# Substitutions in a minibinder against a Microbacterium FHA domain

The target is an FHA domain-containing protein from Microbacterium.

Target sequence: MTIRSLPPAAPVSLGAGARVLAVLTWDDGSRIAVYGPALCGRNPAAEWGLASIPVRDETLSLSRTHFEIGGDAAGAWIADRHSMNGTVLVRDGGRHPLVAGLPTTLRAGDRLELGDRTAVVGIGS

Starting binder: NILGLLAPVPTATAEQFDQIFEEVAQQLEAEYGEEETEIILADIMEALSPLMPPSQRRRQRRLFRRFLRRYMRRRR

Co-folded model of the target and the binder:
Amino acid sequence: MTIRSLPPAAPVSLGAGARVLAVLTWDDGSRIAVYGPALCGRNPAAEWGLASIPVRDETLSLSRTHFEIGGDAAGAWIADRHSMNGTVLVRDGGRHPLVAGLPTTLRAGDRLELGDRTAVVGIGS
Amino acid sequence: NILGLLAPVPTATAEQFDQIFEEVAQQLEAEYGEEETEIILADIMEALSPLMPPSQRRRQRRLFRRFLRRYMRRRR
Repeated sequence: MTIRSLPPAAPVSLGAGARVLAVLTWDDGSRIAVYGPALCGRNPAAEWGLASIPVRDETLSLSRTHFEIGGDAAGAWIADRHSMNGTVLVRDGGRHPLVAGLPTTLRAGDRLELGDRTAVVGIGS
Repeated sequence: NILGLLAPVPTATAEQFDQIFEEVAQQLEAEYGEEETEIILADIMEALSPLMPPSQRRRQRRLFRRFLRRYMRRRR
């Protein structure tokens, strides 16, 4: 698991032929493409320069703003936004609870556990 | 006053925790109905969590998840 400092704050511009930072495939089969920095949770806050991606949460186990996903020159990353139940990254058979606020580089095949919900990370080719 | 009821939550025993949230839920149900009350309870606990010491946060989170699961089952 790679840990690094937060990238500089800059919005990702979506031009012609916008590129996908990551695809989240949720445990209900839904697939969500992430094109730029975004907040994810059951009812994400509105923040300048960040998209809001609501996540279905029937058991109320996600925080309203649970995690942030973004990208930089090193690729896509995830950071827990001080969620109540935490964010766990599962990679290569290991479970890695994320440290709140600390970005972690994502890789294709990573699994994210968020309360009772899970998602598998796809990275564009 | 719901805020006053919540003051002991960070250090509550399991029994005190349940008593506090049962009373809070009862007051919220009188105003909002059962389905909205579930969401408000989750939002309340999310707001309280950063105000707790980290060592208490995990225990109180576990108590809340147990309370909320029981509360949601009781509705059915």

Every structure and binding outcome here is a computational prediction, not a measurement.

## Ile39→Met and Arg65→Lys

Q: What follows from Ile39→Met in the binder's helix 3 and Arg65→Lys in helix 4?

A: The modelled interface deteriorates sharply, leaving no reliable pose. In the starting design, our template, Ile39 rests against target Leu60 and Arg65 forms a salt bridge with target Asp116. Hydrophobicity and charge are preserved, so shape may matter, though either substitution could be responsible.

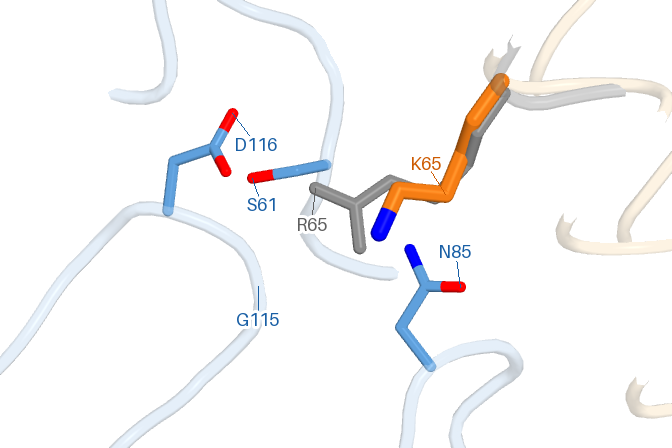
Arg65→Lys laid onto the template's pose near target Asn85, Gly115 and Asp116, with the old side chain gray, the new orange and target residues blue. Only one of the repeated predictions is pictured each time, with dashes for its possible hydrogen bonds; the description keeps to bonds found in a majority of the models.

## Glu38→Gln and Met72→Ile

Q: How does Glu38→Gln in helix 3 fare alongside Met72→Ile in helix 4?

A: The pair is predicted to improve binding and becomes the template. Position 38 grazes target Leu60 before and after. Met72 only brushes target Glu58 and Thr59, whereas branched Ile72 nestles against Thr59 and Leu60. Binder Arg65 also gains packing and a backbone hydrogen bond with target Gly115. Closer nonpolar contact may help, but neither substitution is tested alone.

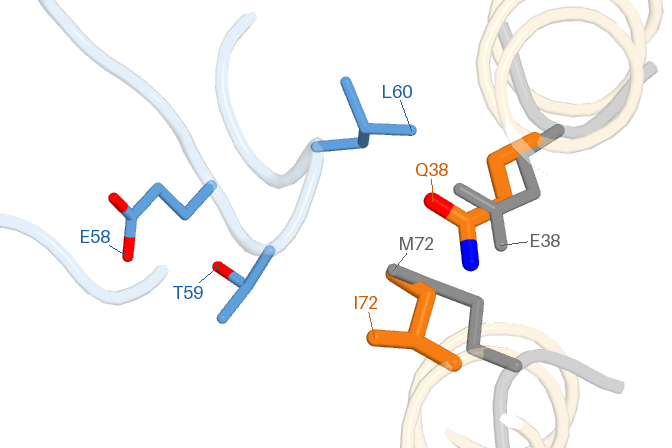
Met72→Ile and Glu38→Gln with target Glu58, Thr59 and Leu60.

## Ile39→Trp and Arg65→Tyr

Q: What do the aromatic substitutions Ile39→Trp and Arg65→Tyr do?

A: They bring a large predicted loss, with no dependable placement of the binder. Tryptophan may be too bulky for Ile39's place against target Leu60, and tyrosine lacks the charge that pairs Arg65 with target Asp116.

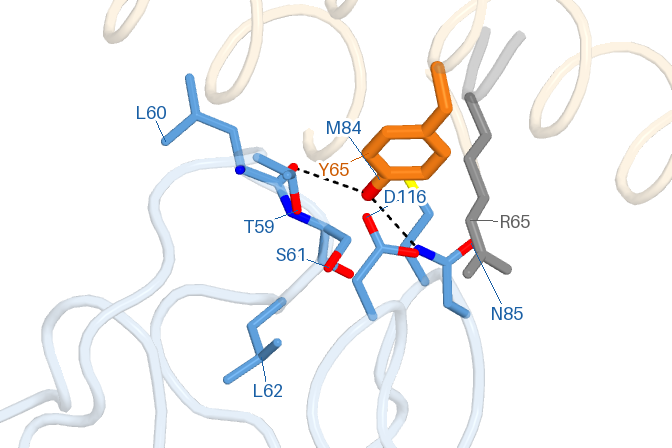
Arg65→Tyr with target residues including Met84, Asn85 and Asp116.

## Ile39→Val and Ile72→Gly

Q: And the smaller side chains of Ile39→Val and Ile72→Gly?

A: By the model, this candidate is far less likely to bind, and its pose is uncertain. Both isoleucines touch target Leu60, and Ile72 also meets Thr59. Trimming them probably removes packing, while glycine may also loosen helix 4.

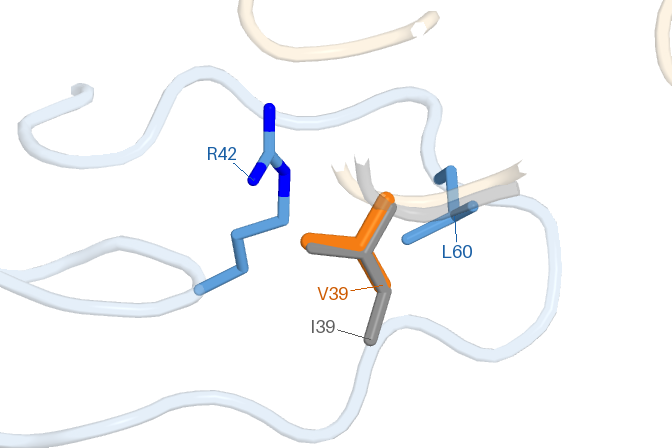
Ile39→Val with target Arg42 and Leu60.

## Asp43→Asn and Leu68→Val

Q: What happens with Asp43→Asn in helix 3 and Leu68→Val in helix 4?

A: Predicted binding falls steeply, and no convincing pose emerges. Asp43 forms salt bridges with target Arg42 and Arg64, which neutral asparagine cannot do. Leu68 only skims target Thr59 and Leu60, but valine suits helices less well and may contribute.

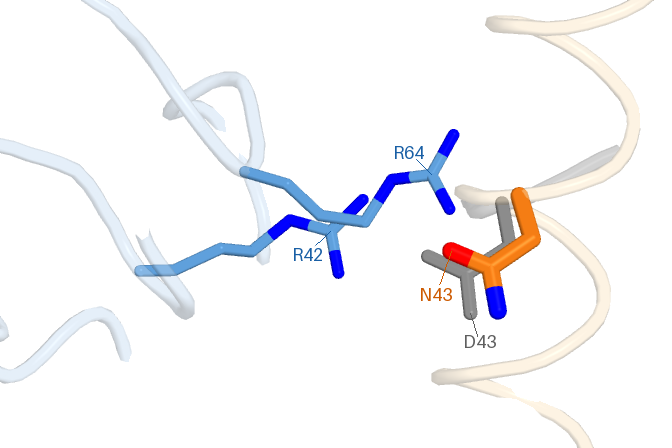
Asp43→Asn laid onto the template's pose beside target Arg42 and Arg64.

## Ala47→Asp

Q: How does Ala47→Asp in helix 3 affect the complex?

A: The modelled interface improves greatly, and this candidate becomes the template. Alanine has no lasting target contact, while aspartate forms a salt bridge with target Arg64, joining binder Asp43 and Glu46. Extra negative charge beside that arginine plausibly explains the gain. Meanwhile, target Met84 gains packing from binder Glu46 and loses it from binder Phe64.

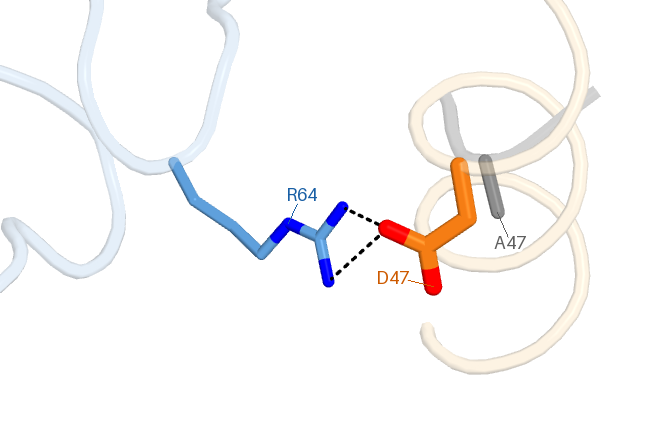
Ala47→Asp with target Arg64.

## Ser49→Asp

Q: What about Ser49→Asp, further along helix 3?

A: The prediction is essentially unchanged, so the template stays. Serine brushes target Met84 and aspartate lies more closely against it, but methionine offers no positive charge to pair with.

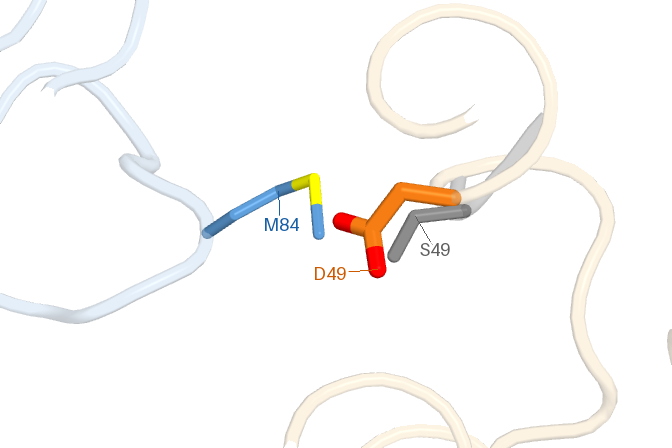
Ser49→Asp with target Met84.

## Phe64→Leu

Q: What does Phe64→Leu do in the binder's helix 4?

A: It is predicted to impair binding. Leucine presses against target Met84, which phenylalanine only grazes, but binder Glu46 loses its own contact there. Binder Ala42, Asp43 and Arg65 gain contacts elsewhere, so the contacts do not readily explain the loss.

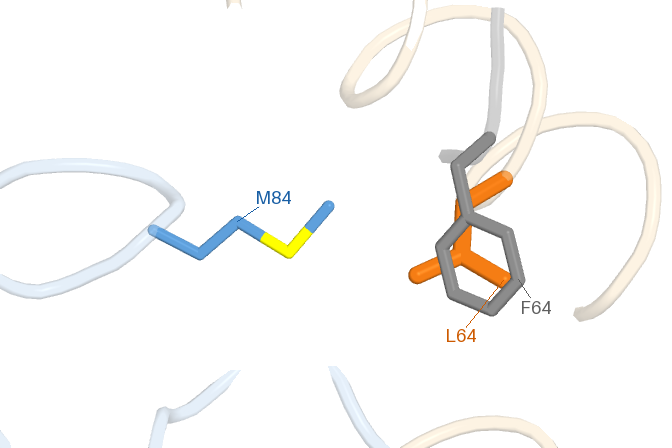
Phe64→Leu with target Met84.

## Pro53→Leu

Q: Does Pro53→Leu, in a binder loop, change anything?

A: The modelled interface holds about level, and Pro53 stays. Neither side chain keeps contact with the target, which probably explains the indifference.

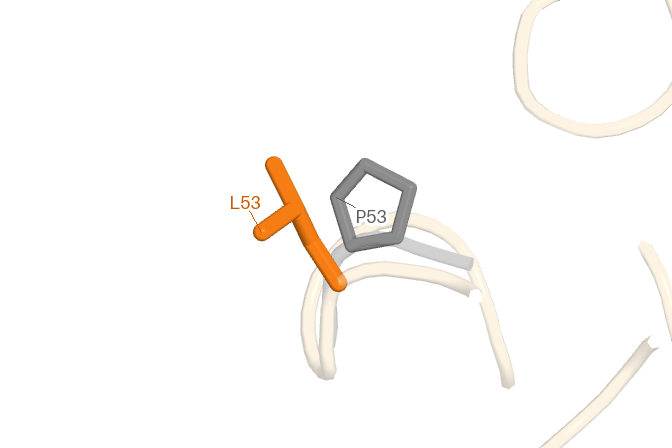
Pro53→Leu, with no target residue close enough to draw.

## Pro8→Lys and Asp18→Asn

Q: What comes of Pro8→Lys in helix 1 and Asp18→Asn in helix 2?

A: There is no appreciable predicted gain or loss, and neither is kept. The binder becomes more positive, but neither position engages the target steadily before or after.

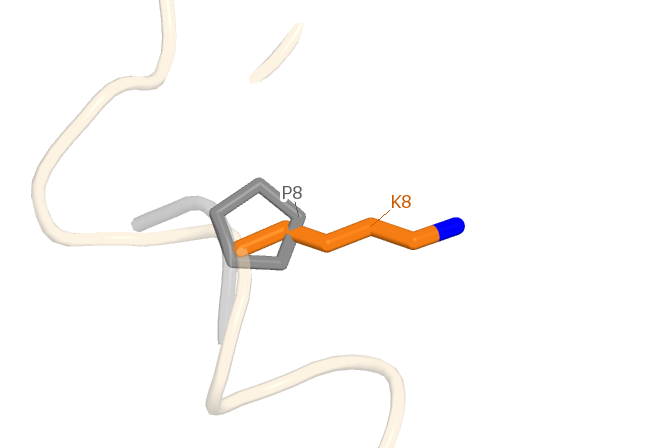
Pro8→Lys, with no target residue near enough to show.

## Ile72→Glu

Q: How does the model respond to Ile72→Glu?

A: It predicts a large loss. Isoleucine sits against target Thr59, while glutamate finds no stable partner. Despite new contacts along helix 3, binder Arg69 loses its salt bridge to target Asp116, Arg65 its packing on Gly115, and Glu46 its packing on Met84. A nonpolar residue here may help seat helix 4.

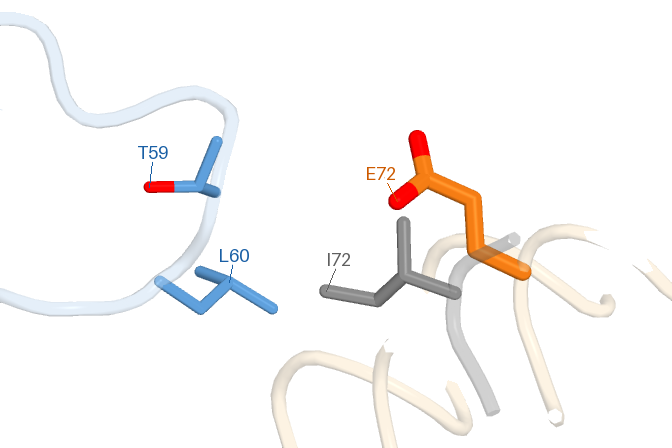
Ile72→Glu with target Thr59 and Leu60.

## Ala42→Leu

Q: What is the effect of Ala42→Leu in the binder's helix 3?

A: The modelled interface deteriorates badly. Leucine packs against target Arg42 and Leu60, which alanine scarcely reaches, and binder Gln38 also meets Leu60. However, Ile39 loses its hold on target Leu60 and Ile72 on Thr59, suggesting that the added bulk displaces them.

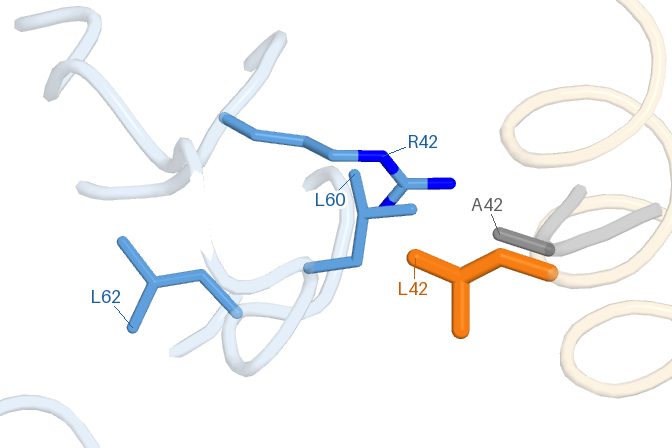
Ala42→Leu with target Arg42, Leu60 and Leu62.

## Gln38→Met and Ile72→Glu

Q: What if Gln38→Met accompanies Ile72→Glu?

A: This candidate is much less likely to bind, by the model. Methionine lies against target Leu60 more closely than glutamine does, but Glu72 again gives up target Thr59, and the Arg69 bridge to target Asp116 disappears. Ile72→Glu alone already causes a large predicted loss, which methionine does not rescue.

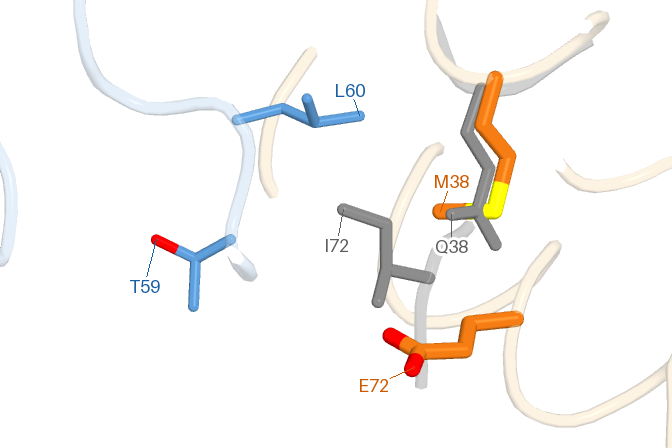
Ile72→Glu and Gln38→Met with target Thr59 and Leu60.

## Asp47→Trp and Arg65→Tyr

Q: Where do Asp47→Trp and Arg65→Tyr leave the design?

A: The pair is predicted to impair binding severely, with no trustworthy pose. Uncharged rings replace Asp47, which bridges to target Arg64, and Arg65, which bridges to target Asp116. Lost charge pairing is a likely cause, though bulk may contribute.

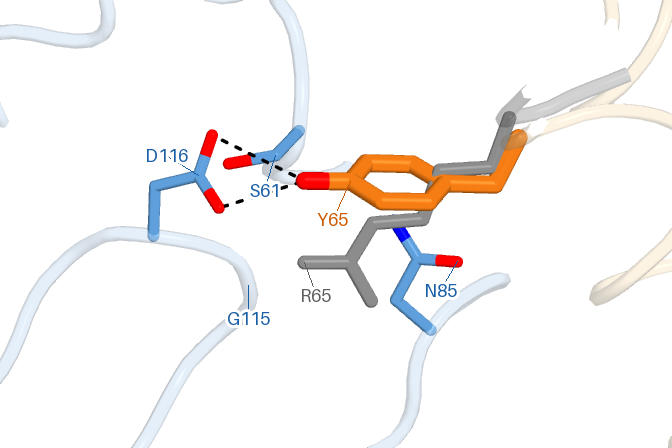
Arg65→Tyr with target Ser61, Asn85, Gly115 and Asp116.

## Gln38→Leu and Ile39→Val

Q: How do the neighbouring substitutions Gln38→Leu and Ile39→Val fare?

A: The result is a predicted loss. Leu38, like glutamine, only skims target Leu60. Val39 merely brushes target Arg42 and Leu60, where isoleucine rests firmly on Leu60. Binder Ala42 gains packing, while Glu46 and Arg65 lose some. Valine may be too short, although it is not tested alone.

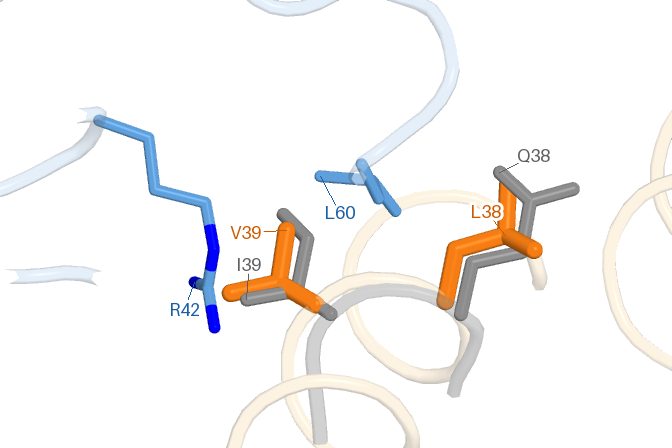
Ile39→Val and Gln38→Leu with target Arg42 and Leu60.

## Asp43→Gln

Q: What does Asp43→Gln do on its own?

A: The modelled interface deteriorates. Glutamine still leans on target Arg64, but the salt bridges to Arg42 and Arg64 vanish. Together with the earlier asparagine candidate, this suggests that position 43 needs its charge.

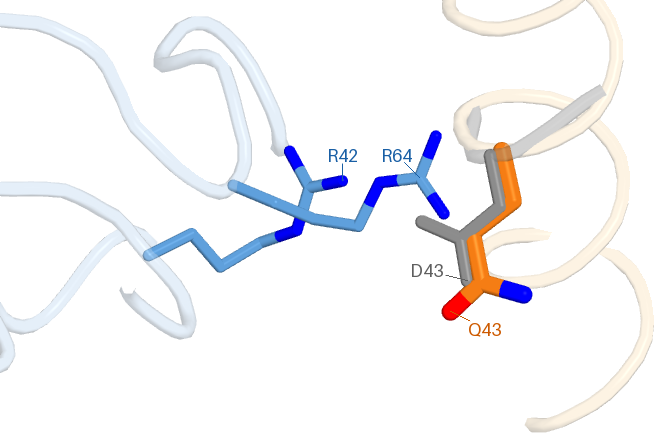
Asp43→Gln with target Arg42 and Arg64.

## Glu46→Gln and Arg65→Glu

Q: What results from Glu46→Gln with Arg65→Glu?

A: The predicted loss is large, and the pose is unresolved. In the template, Glu46 bridges to target Arg42 and Arg64 and hydrogen-bonds to Ser63 and the Arg64 backbone. Glutamine removes its charge, while Glu65 may repel target Asp116. Their separate effects are unknown.

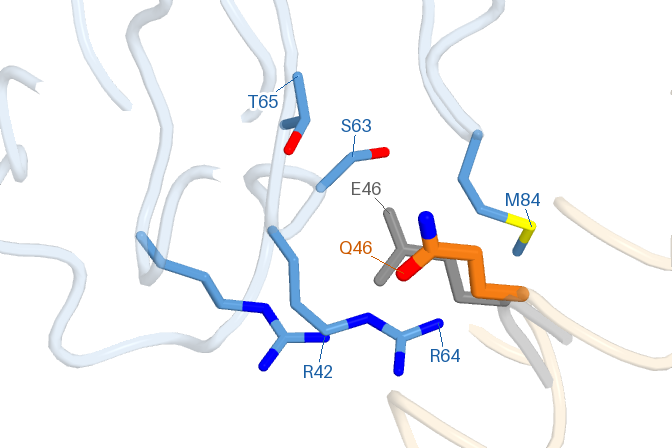
Glu46→Gln laid onto the template's pose among target Arg42, Ser63, Arg64, Thr65 and Met84.

## What the predictions favor

The best design carries Glu38→Gln, Met72→Ile and Ala47→Asp. It has a confidently modelled interface and is predicted to bind far better than the starting design.

Final binder: NILGLLAPVPTATAEQFDQIFEEVAQQLEAEYGEEETQIILADIMEDLSPLMPPSQRRRQRRLFRRFLRRYIRRRR

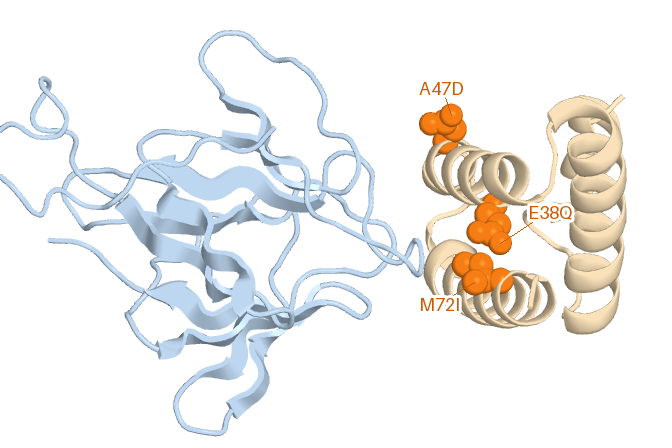
The final complex, with the target pale blue, the binder pale orange and side chains that differ from the start as orange spheres.

Against this target's loops, the predictions favor acidic residues on helix 3: Asp43 and Glu46 facing target Arg42 and Arg64, and Asp47 facing Arg64. On helix 4, they favor Arg65 and Arg69 opposite target Asp116, although Arg65 is never changed alone and Arg69 is untested.

Nonpolar contact comes from binder Ile39 on target Leu60 and Ile72 on target Thr59, while binder Met45, Glu46 and Arg61 lie against target Met84. The predictions favor keeping binder Ala42 small and retaining Phe64. They argue against neutralizing the salt bridges, placing an acid at position 72, or adding bulk that gains a contact at the expense of established ones.